# Mutating a minibinder against a Spiroplasma RuvB domain

How do you cover a greasy surface without stranding the polar groups around it? The target here is the Holliday junction DNA helicase RuvB C-terminal domain-containing protein from Spiroplasma. Its site mixes leucines and alanines with asparagines, a glutamine and charged side chains, and any polar group that a binder covers gives up water. All structures and binding outcomes here come from computation, and none is measured.

Target sequence: MQIYPLGLNSLQLAYLALFNNVNLDKSLSIETICQLLNEERKNLEIHYEPWLIHCGCLTKTTKGRKITIIGKEYINNNIILFRK

Starting binder, 94 residues: SLKGFIALIIAITKMSAKSIDDLLDELSKYLDPDSIAKVREFFKDNPEFSEEMEEAMKNKKSKAGRAILIILSAALVDVLGDNLADDDDDDDDD

The predicted pose of the binder on its target:
Amino acid sequence: MQIYPLGLNSLQLAYLALFNNVNLDKSLSIETICQLLNEERKNLEIHYEPWLIHCGCLTKTTKGRKITIIGKEYINNNIILFRK
Amino acid sequence: SLKGFIALIIAITKMSAKSIDDLLDELSKYLDPDSIAKVREFFKDNPEFSEEMEEAMKNKKSKAGRAILIILSAALVDVLGDNLADDDDDDDDD
């Protein structure tokens, strides 16, 4: 399994990539995230989200999950590489 | 836009395309010709990205392959910039 900066694996990177075109004040529901990743909710909550929250890339809200400015910077630095 | 990005991800993960040309044909259902031209030129100018995208499309049934496909699709959305159809996603706030 490939490891990225902050110790993220490719599955967690894909999780953050879902927020690539999402404003910082917008939430994605956990159901939407499950659908996009083709993943069970419990796996996301147990194996993906705890480290993403700990790193400061993701927060939970009453409406779902939001990316933080740290997470946005991570996407810009680690996902959007081929434009340059 | 969120709904446009979500629709693109769903379309890419569900399509049977295994080549860049087939991918572009399927994307033409969602994107205007100017956007398709931008994506085609991007694939032409970035052969490593093109190879990774094709491999991910061939492996999309595995969790690892789907993850890579989503990551590459996010990069592709960034190429599109303002050209992706914008959709309202405000129902998740209320």

At the start, the binder's fifth helix lays Ala67, Ile70, Ile71 and Ala74 along the target's helical stretch from Leu11 to Asn20. Its first helix reaches the target's Leu18, Asn21 and Leu36. Each variant is built on the working design, meaning the best so far, and compared with it. Mutated residues always belong to the binder, and the residues they contact belong to the target.

## Leu2Gln, Asn46Leu and Ala67Tyr

Leu2 rests on the target's Val22, Asn46 grazes Phe82, and Ala67 sits against Leu11. The variant is predicted to bind worse and is dropped. Tyr67 spreads over Ser10, Leu11 and Ala14 and hydrogen-bonds to Glu39, while the other two contacts change little. A large ring may crowd the place where the helices meet, though any of the three mutations could contribute.

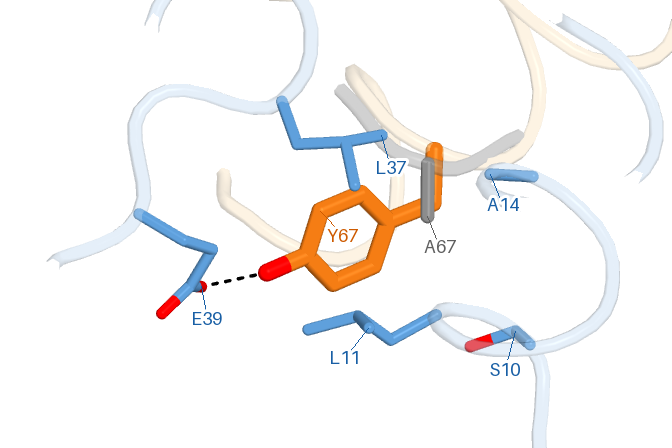
Ala67Tyr near target Ser10, Leu11, Ala14 and Glu39, with the old side chain gray, the new one orange and target residues blue. The close-ups each come from a single predicted structure, whose polar contacts are dashed; the discussion ignores those that don't recur across predictions.

## Ser1Gln, Lys63Tyr and Ala75Gln

Ser1 has no lasting contact, Lys63 forms a salt bridge with the target's Glu39, and Ala75 skims Ile79 and Ile80. The predicted effect is negative, so the starting design stays. Tyr63 hydrogen-bonds to Glu39 and touches Ser10 and Leu11, but the binder shifts and loses its packing on Leu18 and Phe82. A neutral hydroxyl may be a poor replacement for the charge pair.

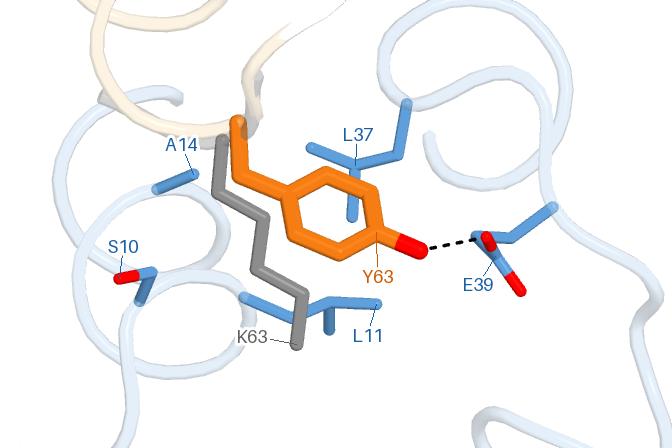
Lys63Tyr near target Ser10, Leu11 and Glu39, with the old binder laid onto the new pose.

## Phe5Tyr and Ile10Arg

Both sit in the first helix, Phe5 against the target's Leu18 and Asn21, and Ile10 against Leu36. The result is a large predicted gain, and this becomes the working design. Tyr5 keeps the ring contacts, adds Asn20 and hydrogen-bonds to the backbone of Ala17. Arg10 still lies on Leu36 and hydrogen-bonds to Gln35. Elsewhere, binder Arg66 gains a bond to the Gln35 backbone. Each mutation adds a polar tip while preserving nonpolar contact, which plausibly suits this mixed surface, but their shares cannot be separated.

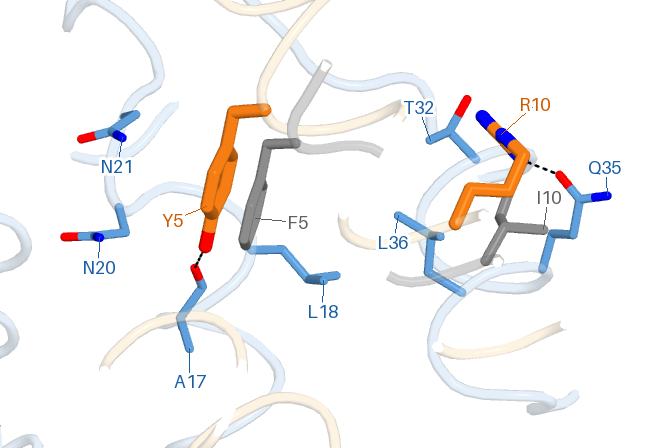
Phe5Tyr and Ile10Arg with target Ala17, Leu18, Asn21, Gln35 and Leu36.

## Ile6Ala, Phe49Val and Asp92Glu

Ile6 touches the target's Leu28 and Leu36, while Phe49 and Asp92 have no stable partners in this design. This variant underperforms badly in silico and is discarded. Ala6 reaches only Leu36, Val49 meets Leu81, and the binder moves. A methyl group is probably too short to bridge the two leucines, although shrinking Phe49 could also disturb the binder's own packing.

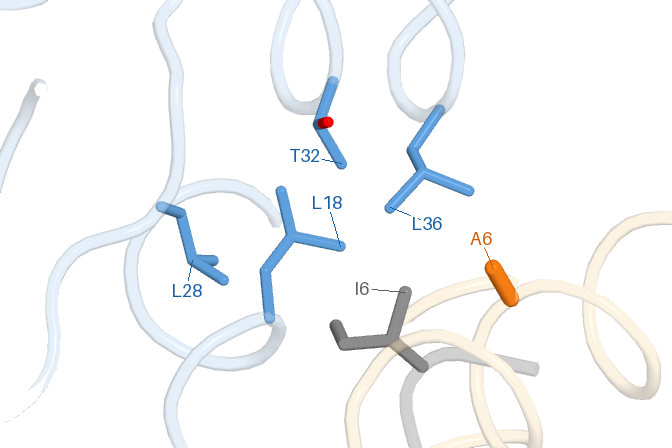
Ile6Ala among target Leu18, Leu28, Thr32 and Leu36.

## Ala67Ile and Asp92Trp

Ala67 lies against the target's Leu11, and Asp92, in the acidic tail, is free. A predicted loss follows, leaving the working design unchanged. Ile67 adds Ser10, but neighbouring binder Ile71 lets go of that residue. Trp92 finds no partner, so bulk at 67 is the likelier cause, as it may have been with tyrosine.

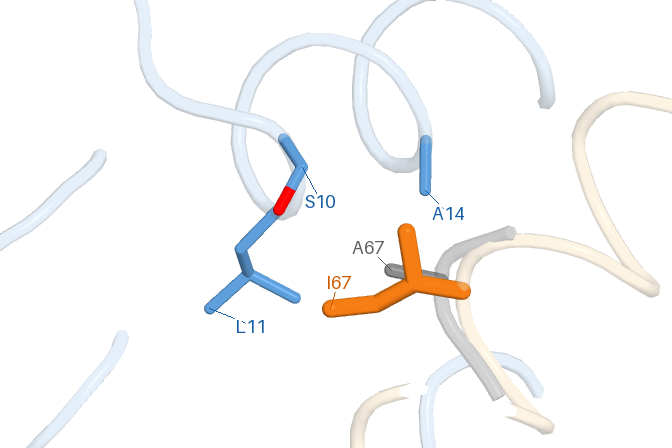
Ala67Ile beside target Ser10, Leu11 and Ala14.

## Ile6Gln, Arg10Tyr and Arg66Trp

Ile6 spans the target's Leu28 and Leu36, and Arg10 bonds to Gln35. Arg66 lies on Leu37 and bonds to the backbone at Gln35 and Leu36. The combination is predicted to bind worse and is not kept. Gln6 gains a bond to the Leu18 backbone and Trp66 retains the Leu36 bond, but both bonds to Gln35 vanish. In the shifted pose, binder Tyr5 also loses its bond to Ala17. The aromatics seem unable to reproduce the arginines' hydrogen bonding.

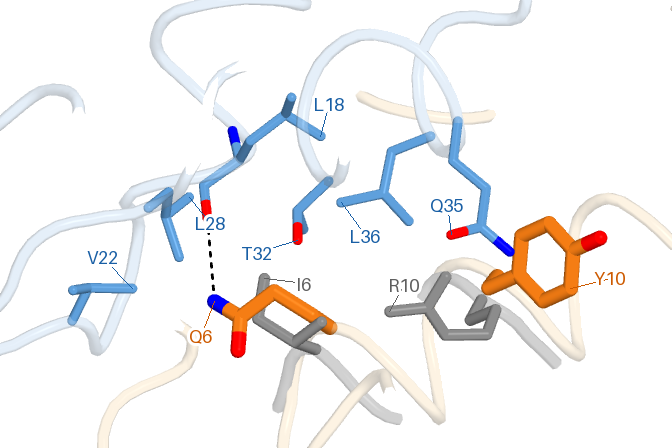
Ile6Gln and Arg10Tyr near target Leu18, Leu28, Gln35 and Leu36.

## Val77Leu and Gly81Lys

Toward the end of the fifth helix, Val77 brushes the target's Asn21 and Gly81 has no contact. The pair outperforms the working design in silico and replaces it. Lys81 hydrogen-bonds to Asn21, while Leu77 has no steady partner. The new bond is a plausible reason, though both substitutions also generally favor helix formation.

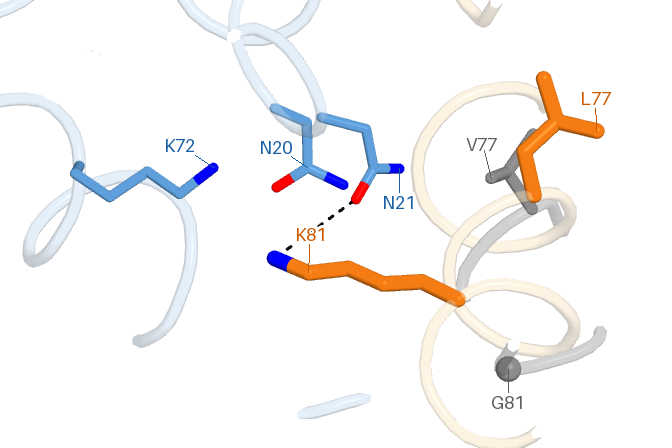
Gly81Lys and Val77Leu near target Asn20, Asn21 and Lys72.

## Phe42Trp and Lys81Ile

Phe42 currently makes no lasting contact, and Lys81 bonds to the target's Asn21. Here the predicted effect is strongly negative, and both mutations are dropped. Trp42 reaches Phe82, and Ile81 leans on Asn21 with no side-chain donor to offer. That supports a role for the lysine bond, although the bulky tryptophan may carry its own cost.

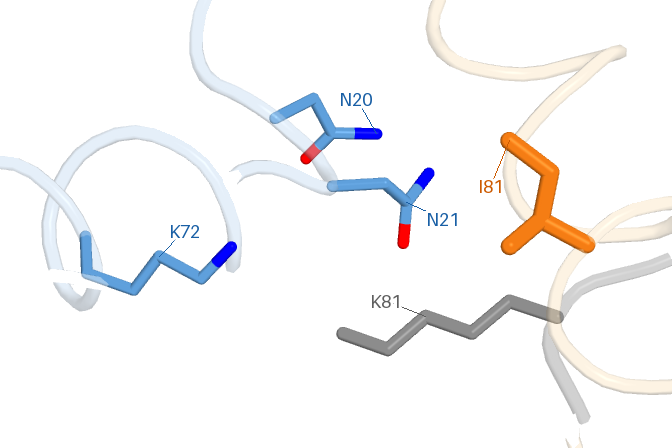
Lys81Ile beside target Asn20, Asn21 and Lys72.

## Lys18Glu, Ser35Ala and Leu80Val

These lie in a loop, the third helix and the fifth helix, and none is in steady touch with the target. The variant is predicted to bind better and becomes the working design. The new side chains also stay clear of the target, while binder Phe42 picks up Arg83 and binder Leu72 picks up Phe82. The effect may be indirect, and the contacts do not reveal its source.

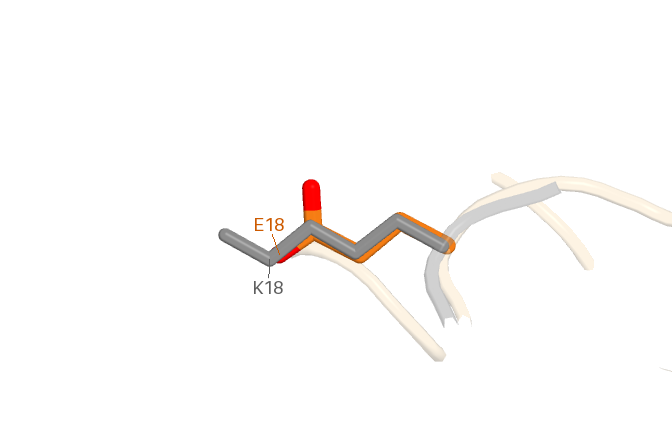
Lys18Glu, with no target residue close enough to be drawn.

## Ile6Thr, Asn46Glu and Lys63Tyr

Ile6 now contacts the target's Val22, Leu28 and Leu36, Asn46 grazes Lys84, and Lys63 pairs with Glu39. A large predicted loss rules this variant out. Thr6 only skims its neighbours, Glu46 is free, and Tyr63 touches Glu39 without a salt bridge. Both the missing charge pair and a hydroxyl in a greasy spot could contribute.

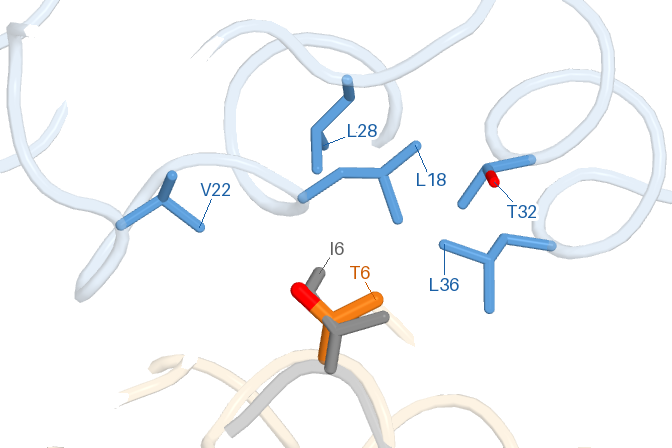
Ile6Thr among target Val22, Leu28, Thr32 and Leu36.

## Ile6Val, Phe42Val and Asp78Glu

Ile6 occupies the same nonpolar patch, and Phe42 rests on the target's Arg83. Asp78 bonds to Asn20, touches Ile80 and forms a salt bridge with Arg83. Predicted binding is essentially unchanged, so the working design stays. Val42 meets Phe82, and Glu78 loses the salt bridge but bonds to both Asn20 and Asn21. Val6 makes only light contact, much as threonine did, so the previous loss probably involves polarity or the accompanying mutations more than size.

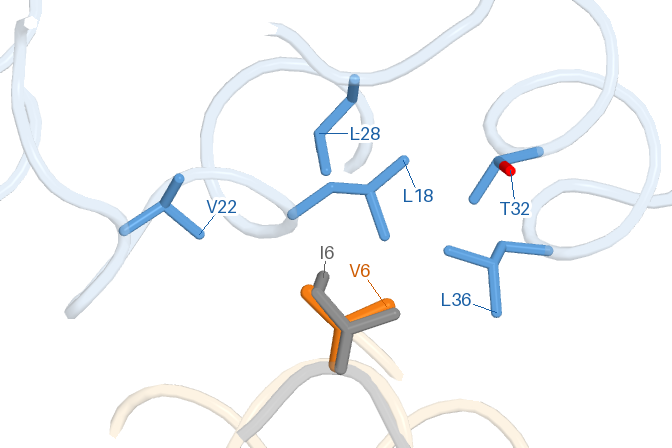
Ile6Val among target Val22, Leu28, Thr32 and Leu36.

## Tyr5Phe, Lys63Asp and Asp93His

Tyr5 bonds to the target's Ala17 backbone and covers Leu18 and Asn20 through Val22. Lys63 pairs with Glu39, and Asp93 brushes Ser29. The variant is predicted to bind much worse and is rejected. The binder shifts, Phe5 keeps only Leu18 and Asn21, Asp63 touches Leu11, and His93 is free. Removing the hydroxyl and placing an acid near Glu39 are both credible causes.

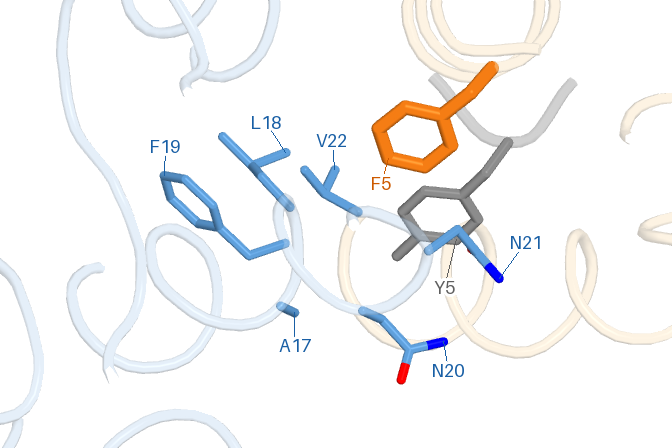
Tyr5Phe beside target Ala17, Leu18, Asn20, Asn21 and Val22.

## Lys63Tyr, Ile70Thr and Asp89Glu

Lys63 holds its salt bridge to the target's Glu39, Ile70 sits among Ala14, Leu18 and Leu37, and Asp89 has no partner. In silico this set underperforms by a wide margin and is not carried forward. Tyr63 bonds to Tyr48 but gives up the charge pair, and Glu89 grazes Lys26. Thr70 loses Leu37 and brings a hydroxyl into a hydrophobic patch, which probably compounds the change at 63.

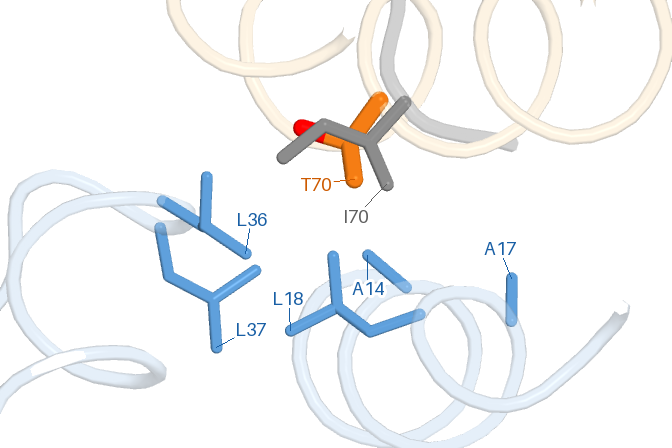
Ile70Thr among target Ala14, Leu18 and Leu37.

## Phe42Gln, Leu72Arg and Asp78Gly

Phe42 touches the target's Arg83, Leu72 touches Phe82, and Asp78 engages Asn20, Ile80 and Arg83. The predicted effect is neutral, and the working design is retained. Gln42 meets Phe82, while Arg72 and Gly78 hardly reach the target. The aspartate's salt bridge again looks dispensable, perhaps because water competes for it or because new contacts, such as binder Asn46 on Phe82, compensate.

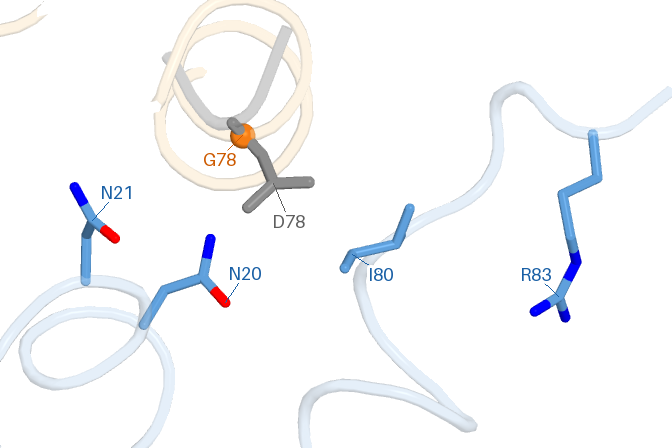
Asp78Gly near target Asn20, Ile80 and Arg83.

## Ile71Val and Asp78Phe

Ile71 lies over the target's Leu13 and Ala14, and Asp78 has its bonds to Asn20 and Arg83. The outcome is a predicted loss, so neither is adopted. Val71 keeps both partners, Phe78 only brushes Asn20, and binder Ala67 slips off Leu11. Since glycine was tolerated at 78, the lost bonds are an unlikely explanation. The ring's bulk or looser packing at 71 fits better.

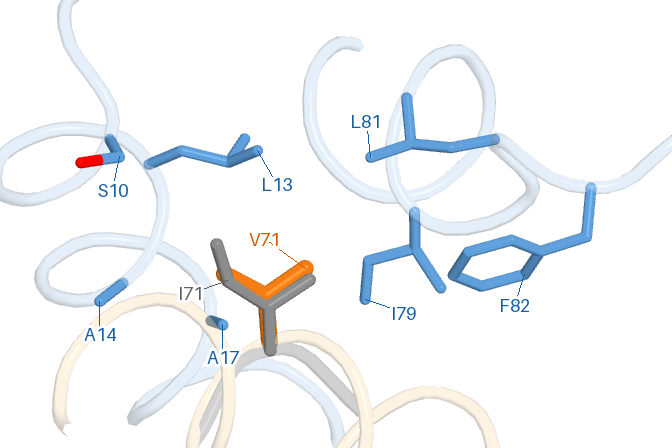
Ile71Val near target Ser10, Leu13, Ala14 and Ala17.

## Arg10Tyr and Ala75Phe

Arg10 bonds to the target's Gln35 and lies on Leu36, while Ala75 skims Ile79, Ile80, Phe82 and Arg83. The predicted effect is sharply negative, and the variant is set aside. Phe75 gains packing on Ile80 and Phe82, but Tyr10 keeps only Leu36, and binder Arg66 loses its bond to the Gln35 backbone. Losing Gln35 may again be costly, and the ring at 75 could be too large.

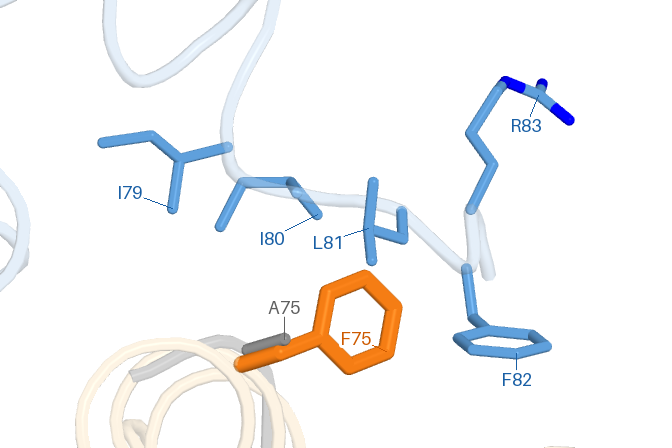
Ala75Phe near target Ile79, Ile80, Phe82 and Arg83.

## Tyr5Gly, Phe49Val and Lys63Ala

Tyr5 has its ring contacts and its bond to the target's Ala17, Phe49 rests on Phe82, and Lys63 pairs with Glu39. Shortening all three gives a large predicted loss, and none is kept. The replacements make only glancing contact. Packing, a hydrogen bond and a salt bridge disappear together, so no single position can be blamed.

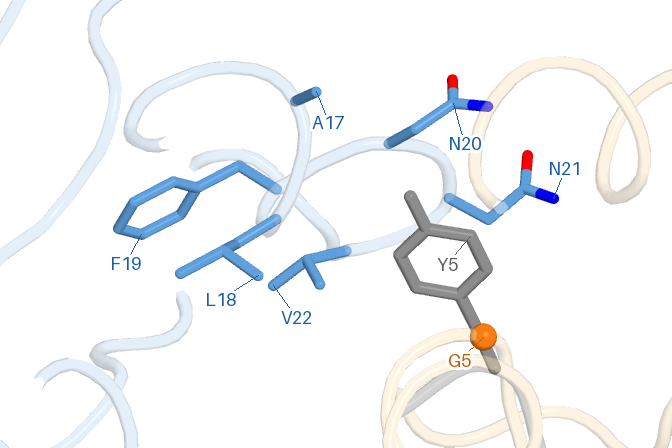
Tyr5Gly near target Ala17, Leu18, Asn20 and Asn21.

## Arg66Phe and Asp90Glu

Arg66 bonds to the target's backbone at Gln35 and Leu36 and lies along Leu37 and Asn38. Asp90 forms a salt bridge with Lys26. This variant is predicted to bind far worse and is dropped. Phe66 covers Leu36 through Asn38 but cannot hydrogen-bond to their carbonyls, and Glu90 loses Lys26. Unsatisfied backbone oxygens are a likely cost, possibly alongside the lost tail contact.

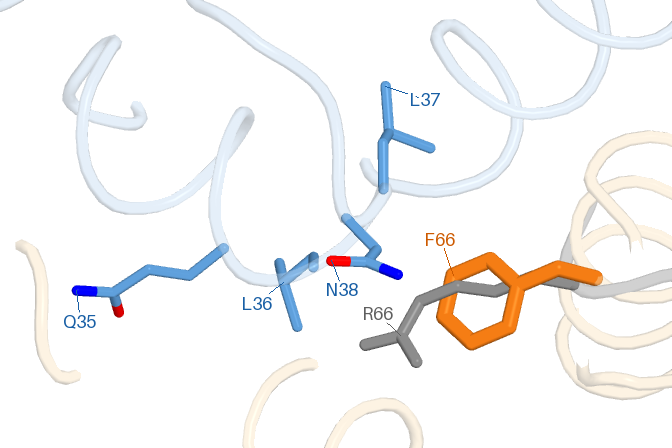
Arg66Phe beside target Gln35, Leu36, Leu37 and Asn38.

## Ala67Val and Asp93Thr

Ala67 touches the target's Leu11, and Asp93 grazes Ser29. The variant underperforms in silico, and the working design stands. Val67 adds Ser10 and Thr93 reaches the target's own Lys63, while binder Arg66 comes off Leu37. Every enlargement at 67 has accompanied a predicted loss, suggesting a tight fit, though none was tried alone.

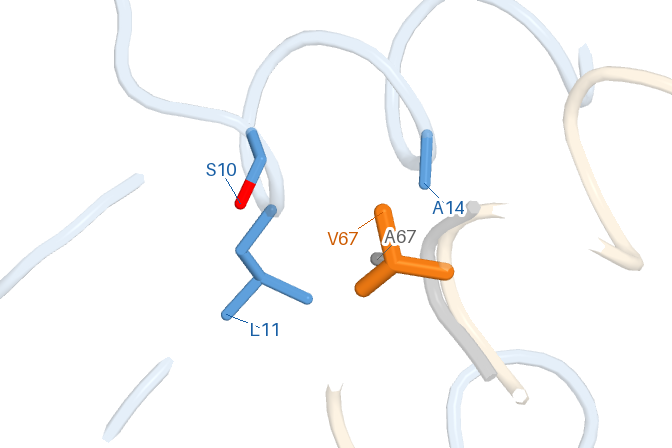
Ala67Val beside target Ser10, Leu11 and Ala14.

## What this target wants from a binder

The best design carries Phe5Tyr, Ile10Arg, Lys18Glu, Ser35Ala, Val77Leu, Leu80Val and Gly81Lys. It is predicted to bind far better than the start, with a confidently modelled interface.

Final sequence: SLKGYIALIRAITKMSAESIDDLLDELSKYLDPDAIAKVREFFKDNPEFSEEMEEAMKNKKSKAGRAILIILSAALLDVVKDNLADDDDDDDDD

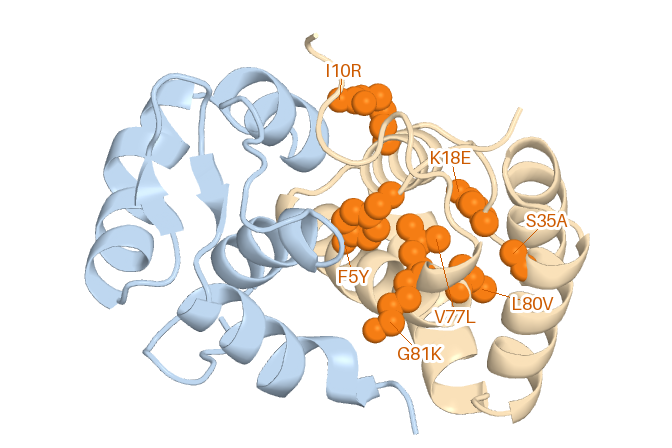
The final complex, with the target pale blue, the binder pale orange and side chains that differ from the start as orange spheres.

The predictions favor a compact hydrophobic centre. Binder Ile70 and Ile71 cover the target's Leu13, Ala14, Leu18 and Leu37, alanine at 67 fits against Leu11, and isoleucine or valine at 6 faces Val22, Leu28 and Leu36.

Around that centre, they favor side chains that combine packing with a polar tip. Binder Tyr5 bonds to the target's Ala17 backbone, Arg10 to Gln35, and Arg66 to the backbone at Gln35 and Leu36, while Lys63 pairs with Glu39. A donor at 81 also appears useful, although its bond to Asn21 is not among the final model's steady contacts. Positions 42, 72 and 78 seem more forgiving.

Since mutations were always combined, these preferences are inferences. The predictions argue against enlarging binder positions 67 or 75, putting alanine or a polar residue at 6, making 70 polar, removing the positive charge at 63 or the hydroxyl at 5, and trading either arginine for an aromatic ring.